Q: What is the target, and where does the binder sit?

A: The target is an N-acetyltransferase from Bacillaceae. A 65-residue minibinder lies against a site made of helices, strands and loops. None of these designs has been made or assayed, so all structures and outcomes are computed predictions.

Q: Here is the target sequence: MAEIIHGQNKFYVRDTENSPKAEITYKKDSEGNLIVDHTFVSDELRGQGIAGQLVEKVVGYAKQEGVKLTPECSYAKKYIEKNNLL

And here is the starting binder: SLLREWLAGFDYLVRQGASLETIEAFTDEMAKRMSSPDYIDIAWQIYGEYEYAARQERARRLANQ

Backbone model:
């Protein structure tokens, strides 16, 4: 099972933060709230539920930090809606 | 499969220069018809990569004006 690692304004999977096989990235606004702008999964990792796990990681992080999360990328937006994560 | 049908329509709309709003609406309508959670997830991942690339290209064009 792929290990998800918290990087700089992202969560990512293997092997390095600068060239990951999968990642979810966000920006911080002036209040520290998260704006999720990209969810990426490489072809080799597709079909393993990793994209959804990345969304769950960033949602969990926002809740842990007590900040709001706004999904700008459509994948994250649709996943959050379907699974009632916010 | 509905995933293959969606992908064909997605490719067609991209080639025709349809707006992101149009392609998203098409994806949403097809996803509502899909019974497979995996197919729905794949469709939104593929659309999401296109969406991100299109937004990056727009930002680059505006920066170069």
């Amino acid at each position: 099972m792929a290990e998800i690692i918290h990087g700089q304004n992202k969560f990512y999977v293997r092997d390095t933060e600068n060239s990951p096989k999968a990642e979810i990235t966000y920006k911080k606004d002036s209040e520290g709230n998260l704006i999720v702008d990209h969810t990426f999964v490489s072809d080799e990792l597709r079909g393993q539920g990793i994209a959804g796990q990345l969304v769950e990681k960033v949602v969990g992080y926002a809740k842990q930090e007590g900040v709001k999360l706004t999904p700008e990328c459509s994948y994250a937006k649709k996943y959050i809606e379907k699974n009632n994560l916010l | 499969s509905l995933l293959r049908e969606w992908l064909a329509g997605f490719d067609y709309l991209v080639r025709q220069g349809a707006s992101l709003e149009t392609i998203e609406a098409f994806t949403d309508e097809m996803a509502k018809r899909m019974s497979s959670p995996d197919y729905i997830d794949i469709a939104w991942q593929i659309y999401g990569e296109y969406e991100y690339a299109a937004r990056q290209e727009r930002a680059r064009r505006l920066a170069n004006q």

How do they meet?

A: Mostly through the binder's third helix. Its Asp41, Trp44, Gln45, Tyr47 and Glu51 gather around target Ser74 and Tyr75, Glu49 and Tyr52 meet target His38, and Arg55 reaches target Glu72. From the second helix, Glu24 and Asp28 form salt bridges with target Lys78. Each candidate edits the binder and is compared with the parent, the best design so far.

Q: What does p.Pro37Lys do? That proline, in the third helix, has no lasting contact with the target.

A: Predicted binding is essentially unchanged, and the parent stays. Lysine finds no steady partner either, which probably explains why the swap matters so little.

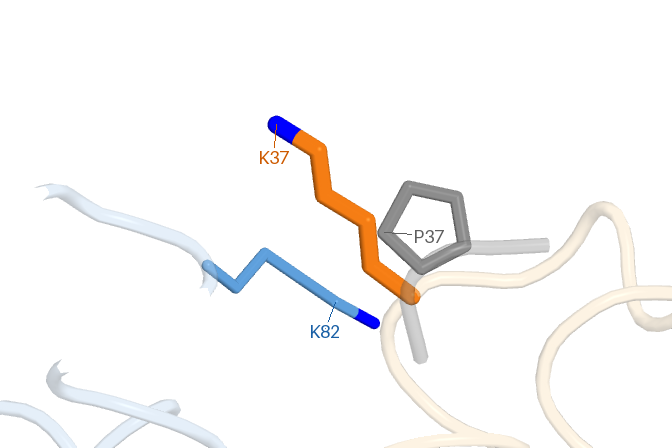
The edit p.Pro37Lys near target Lys82, with the old side chain in gray, the new one in orange and the target in blue. Throughout, dashed lines are the polar contacts of just the one model drawn; the discussion ignores those that don't recur across predictions.

Q: Binder Glu51 rests against target Ser74 and hydrogen-bonds to its side chain and backbone. What happens with p.Glu51Lys?

A: This candidate is expected to be a much weaker binder, and it cannot be placed reliably on the target. Lysine reverses the charge and cannot accept hydrogen bonds as a carboxylate does, so it likely removes an anchor.

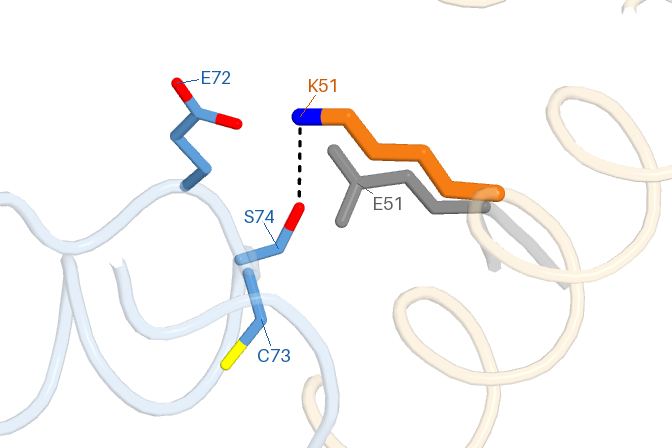
The edit p.Glu51Lys beside target Glu72, Cys73 and Ser74.

Q: And p.Arg55Thr, where the arginine hydrogen-bonds to the backbone of target Glu72?

A: It ranks worse. Threonine makes no persistent contact, presumably because it is too short to reach that backbone.

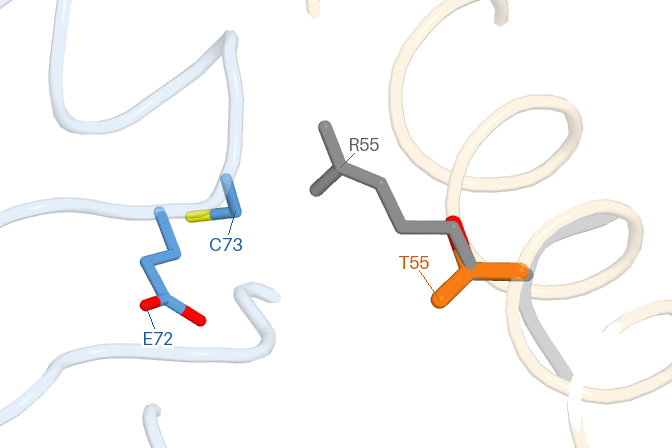
The edit p.Arg55Thr with target Glu72 and Cys73.

Q: How about p.Glu51Tyr, at the glutamate that bonds to target Ser74?

A: Predicted binding is sharply reduced, with no dependable bound arrangement. Tyrosine can hydrogen-bond, but a hydroxyl on a bulky ring seems a poor substitute for a carboxylate that engages both the serine's side chain and its backbone.

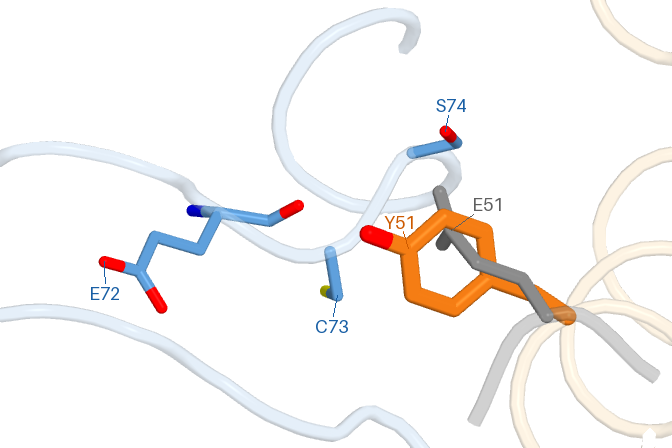
The edit p.Glu51Tyr overlaid on the parent's pose, with target Glu72, Cys73 and Ser74.

Q: Binder Asp41 touches target Tyr75 and hydrogen-bonds to it. What comes of p.Asp41Val?

A: The candidate ranks far worse, and its position on the target is uncertain. Valine's side chain cannot form the hydrogen bond, and its branching close to the backbone is not ideal in a helix. Either could contribute.

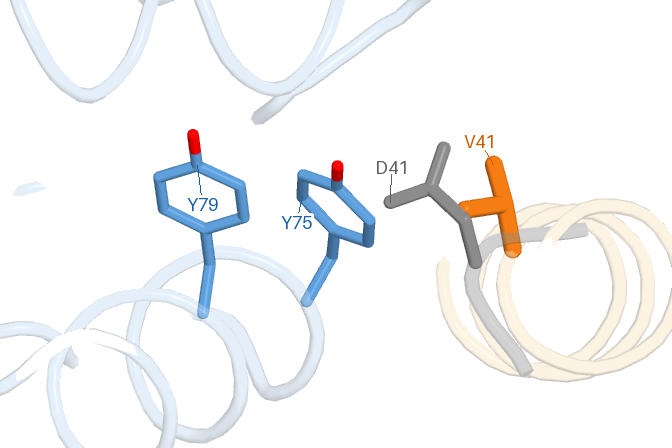
The edit p.Asp41Val beside target Tyr75 and Tyr79.

Q: Binder Ile42 has no steady partner on the target. What does p.Ile42Leu do?

A: It is predicted to boost binding, and this candidate becomes the parent. Leu42 lies against target Arg46, in a loop. Leucine has the same atoms as isoleucine but branches farther out, which may help it reach the arginine, whose long side chain offers a packing surface as well as a charge.

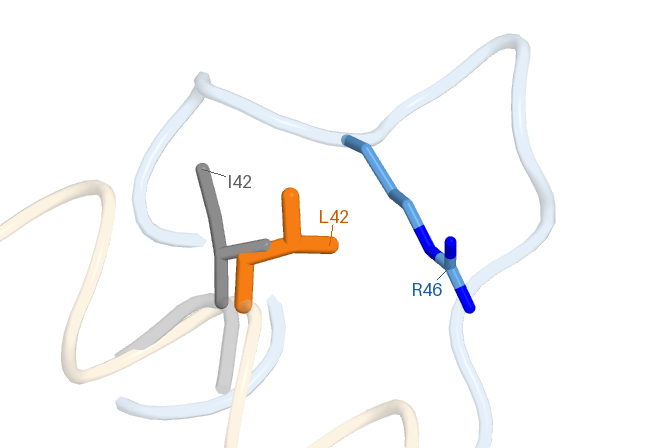
The edit p.Ile42Leu with target Arg46.

Q: What about p.Asp38Arg? That binder aspartate makes no sustained target contact.

A: Predicted binding is greatly reduced, and no trustworthy placement emerges. Direct contacts do not explain this. An aspartate near the start of a helix can stabilize it, so reversing the charge might disturb the binder itself.

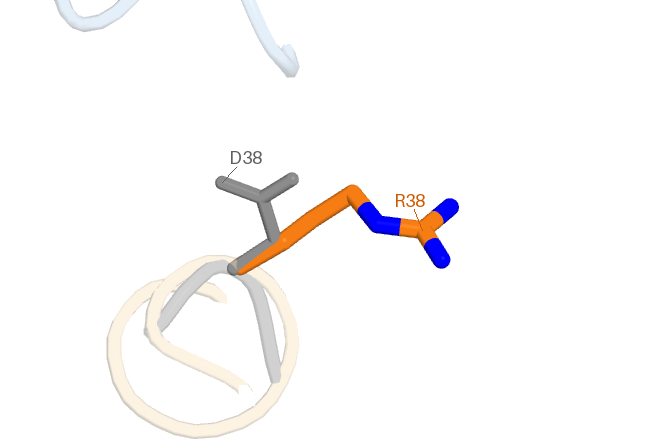
The edit p.Asp38Arg overlaid on the parent's pose, with no target residue near enough to draw.

Q: Binder Gly48 also lacks a regular contact. How does p.Gly48Ala fare?

A: It ranks better, so Ala48 joins Leu42 in the parent. The new methyl group sits against target Tyr75. It plausibly fills a small gap, and alanine also favors a helix more than flexible glycine does.

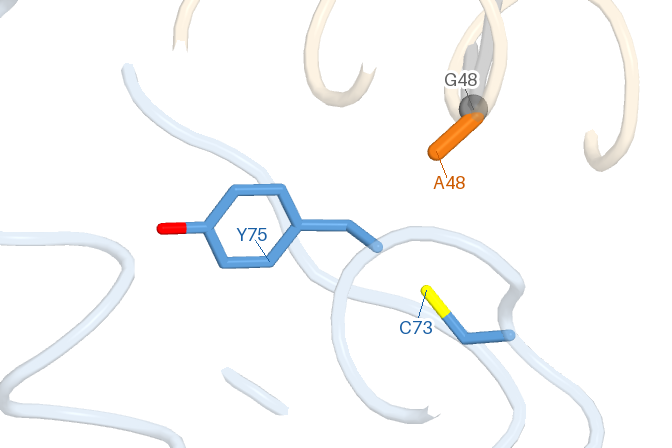
The edit p.Gly48Ala beside target Cys73 and Tyr75.

Q: What happens with p.Asp41Tyr, replacing the aspartate that hydrogen-bonds to target Tyr75?

A: This is expected to be a far weaker binder. The ring touches target Tyr75 and Tyr79, and binder Arg55 gains packing against target Glu72, but the hydrogen bond to Tyr75 disappears. Binder Glu24 also loses its salt bridge to target Lys78, and binder Gln45 its contact with target Ala51. The larger residue may shift the binder at a cost that the new packing cannot repay.

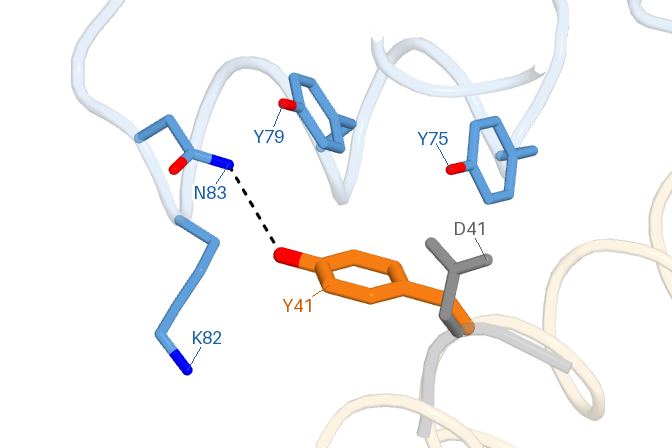
The edit p.Asp41Tyr among target Tyr75, Tyr79, Lys82 and Asn83.

Q: Binder Ala48 now rests on target Tyr75. What does p.Ala48Glu do?

A: It is predicted to diminish binding greatly. The modelled glutamate hydrogen-bonds to target His38 and the backbones of Thr39, Ser74 and Tyr75, and touches Cys73 and Tyr75, while binder Glu51 loses its packing against Ser74. Stripping water from a charged group and crowding it into a small space probably costs more than those bonds return.

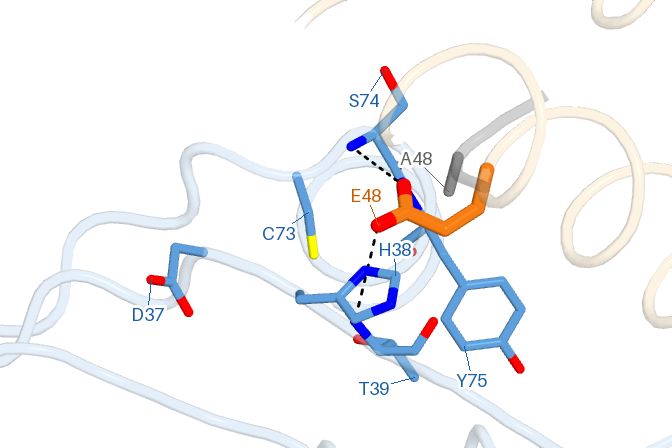
The edit p.Ala48Glu among target Asp37, His38, Thr39, Cys73, Ser74 and Tyr75.

Q: In the parent, Tyr52 lies against target Asp37 and His38. What follows from p.Tyr52Asn?

A: The candidate ranks far worse and has no well-defined position on the target. Asparagine is small and polar, so it likely leaves bare the stretch of strand that the ring covers.

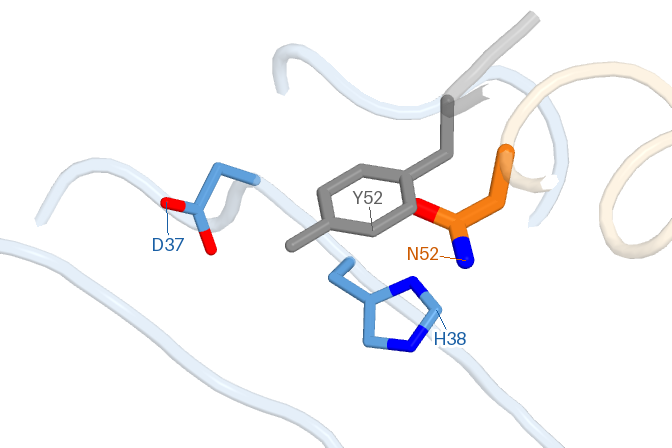
The edit p.Tyr52Asn with target Asp37 and His38.

Q: And p.Tyr52Gln, at the same contact with target Asp37 and His38?

A: Predicted binding is again much reduced, and the complex is uncertain. The longer amide does not make up for the ring, which suggests that a broad, flat surface matters here.

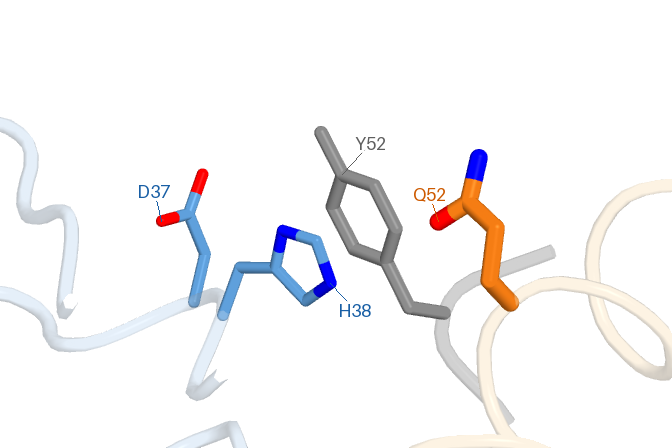
The edit p.Tyr52Gln overlaid on the parent's pose, with target Asp37 and His38.

Q: What about p.Tyr52Trp, facing those same two residues?

A: It is expected to be a stronger binder, and Trp52 is carried forward with Leu42 and Ala48. Tryptophan keeps the same partners, target Asp37 and His38. Its larger ring system may cover them more fully, consistent with the results for both amides.

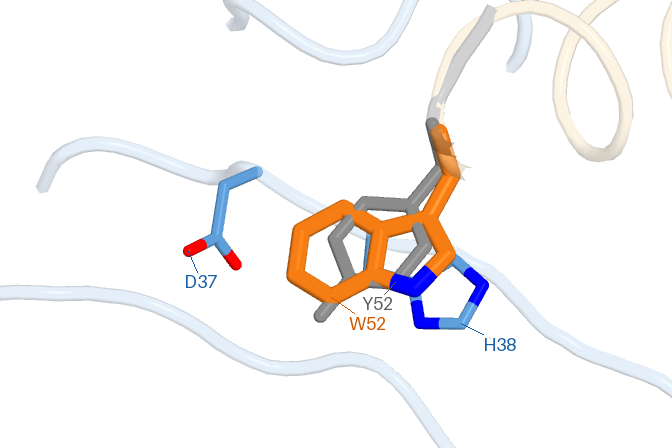
The edit p.Tyr52Trp beside target Asp37 and His38.

Q: Binder Asp41 still touches and hydrogen-bonds to target Tyr75. How does p.Asp41Trp compare?

A: It ranks worse. Tryptophan spreads across target Tyr75, Lys78, Tyr79 and Lys82, but the hydrogen bond is gone and binder Gln45 leaves target Ala51. With valine and tyrosine also falling short, this position appears to prefer aspartate's compact polar group to added hydrophobic surface.

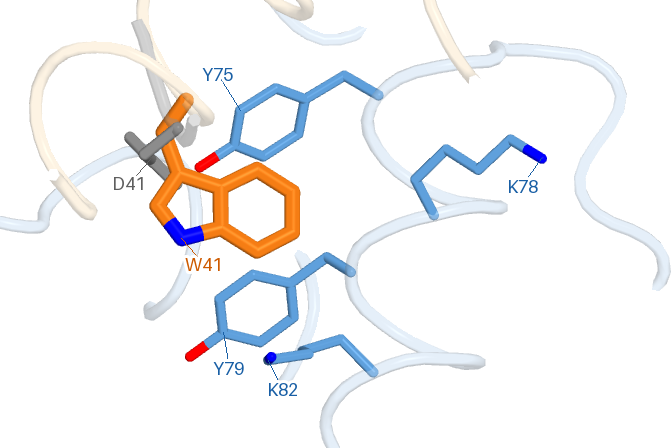
The edit p.Asp41Trp among target Tyr75, Lys78, Tyr79 and Lys82.

Q: Binder Gln45 fits against target Ala51 and Tyr75. What is the effect of p.Gln45Asp?

A: It is predicted to diminish binding severely, leaving no reliable picture of the contacts. Aspartate is shorter and charged, so it may fail to reach both residues while putting a carboxylate beside a fairly nonpolar patch.

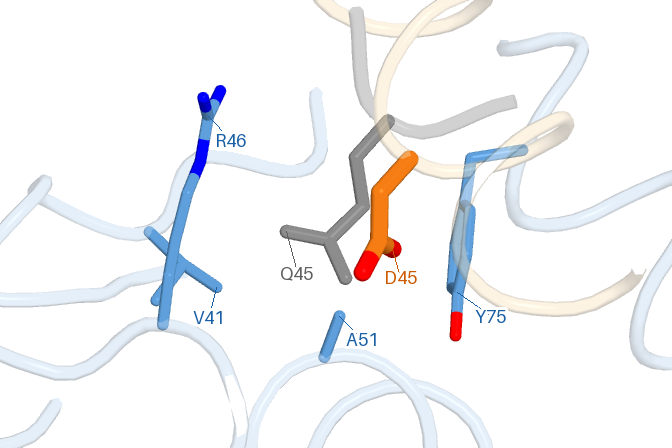
The edit p.Gln45Asp overlaid on the parent's pose, with target Val41, Arg46, Ala51 and Tyr75.

Q: And p.Arg55Met, at the arginine bonded to the backbone of target Glu72?

A: It ranks far worse, and methionine holds no stable contact. It is long but cannot donate a side-chain hydrogen bond. Together with the threonine result, this suggests that the position needs both reach and a donor.

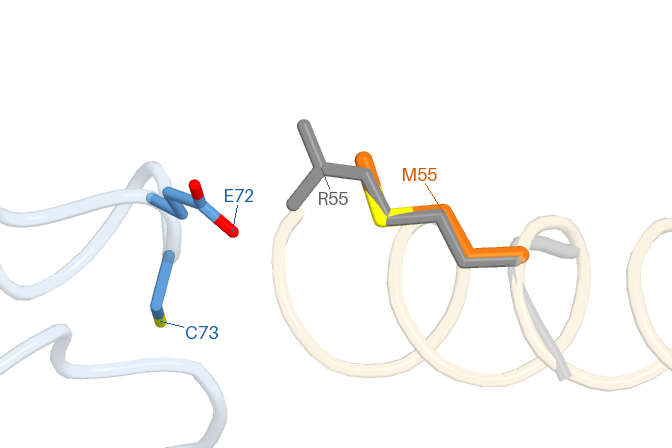
The edit p.Arg55Met with target Glu72 and Cys73.

Q: Which design comes out best overall?

A: The one carrying p.Ile42Leu + p.Gly48Ala + p.Tyr52Trp. It ranks far better than the starting binder, and its interface is predicted with confidence.

Its sequence is: SLLREWLAGFDYLVRQGASLETIEAFTDEMAKRMSSPDYIDLAWQIYAEYEWAARQERARRLANQ

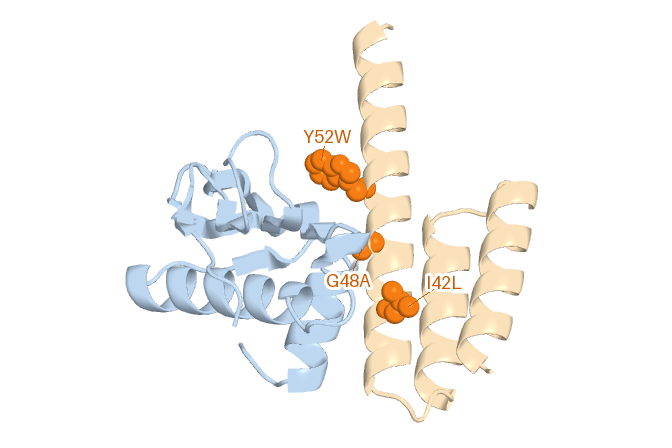
The final complex, with the target in pale blue, the binder in pale orange and the side chains from p.Ile42Leu + p.Gly48Ala + p.Tyr52Trp as orange spheres.

Q: So what does this target want from a binder?

A: The predictions favor a helix fitted closely around target Ser74 and Tyr75 and held by specific polar groups. On the binder, that means Asp41 for target Tyr75, Glu51 for target Ser74, and a long donor, Arg55, for the backbone of target Glu72. They also favor packing matched to the available space: leucine at binder position 42 against target Arg46, neutral glutamine at 45 against Ala51 and Tyr75, small alanine at 48 against Tyr75, and a large aromatic at 52 over Asp37 and His38.

The modelled interface also includes the rings of binder Trp44 and Tyr47 by target Ser74, a hydrogen bond from binder Glu49 to target His38, and a salt bridge from binder Asp28 to target Lys78, although no candidate probes them.

The predictions argue against trading the polar anchors for hydrophobic surface, reversing the charge at binder position 38 or 51, adding an acid at 45 or 48, or replacing the ring at 52 with an amide. They favor new contacts that leave the existing ones in place.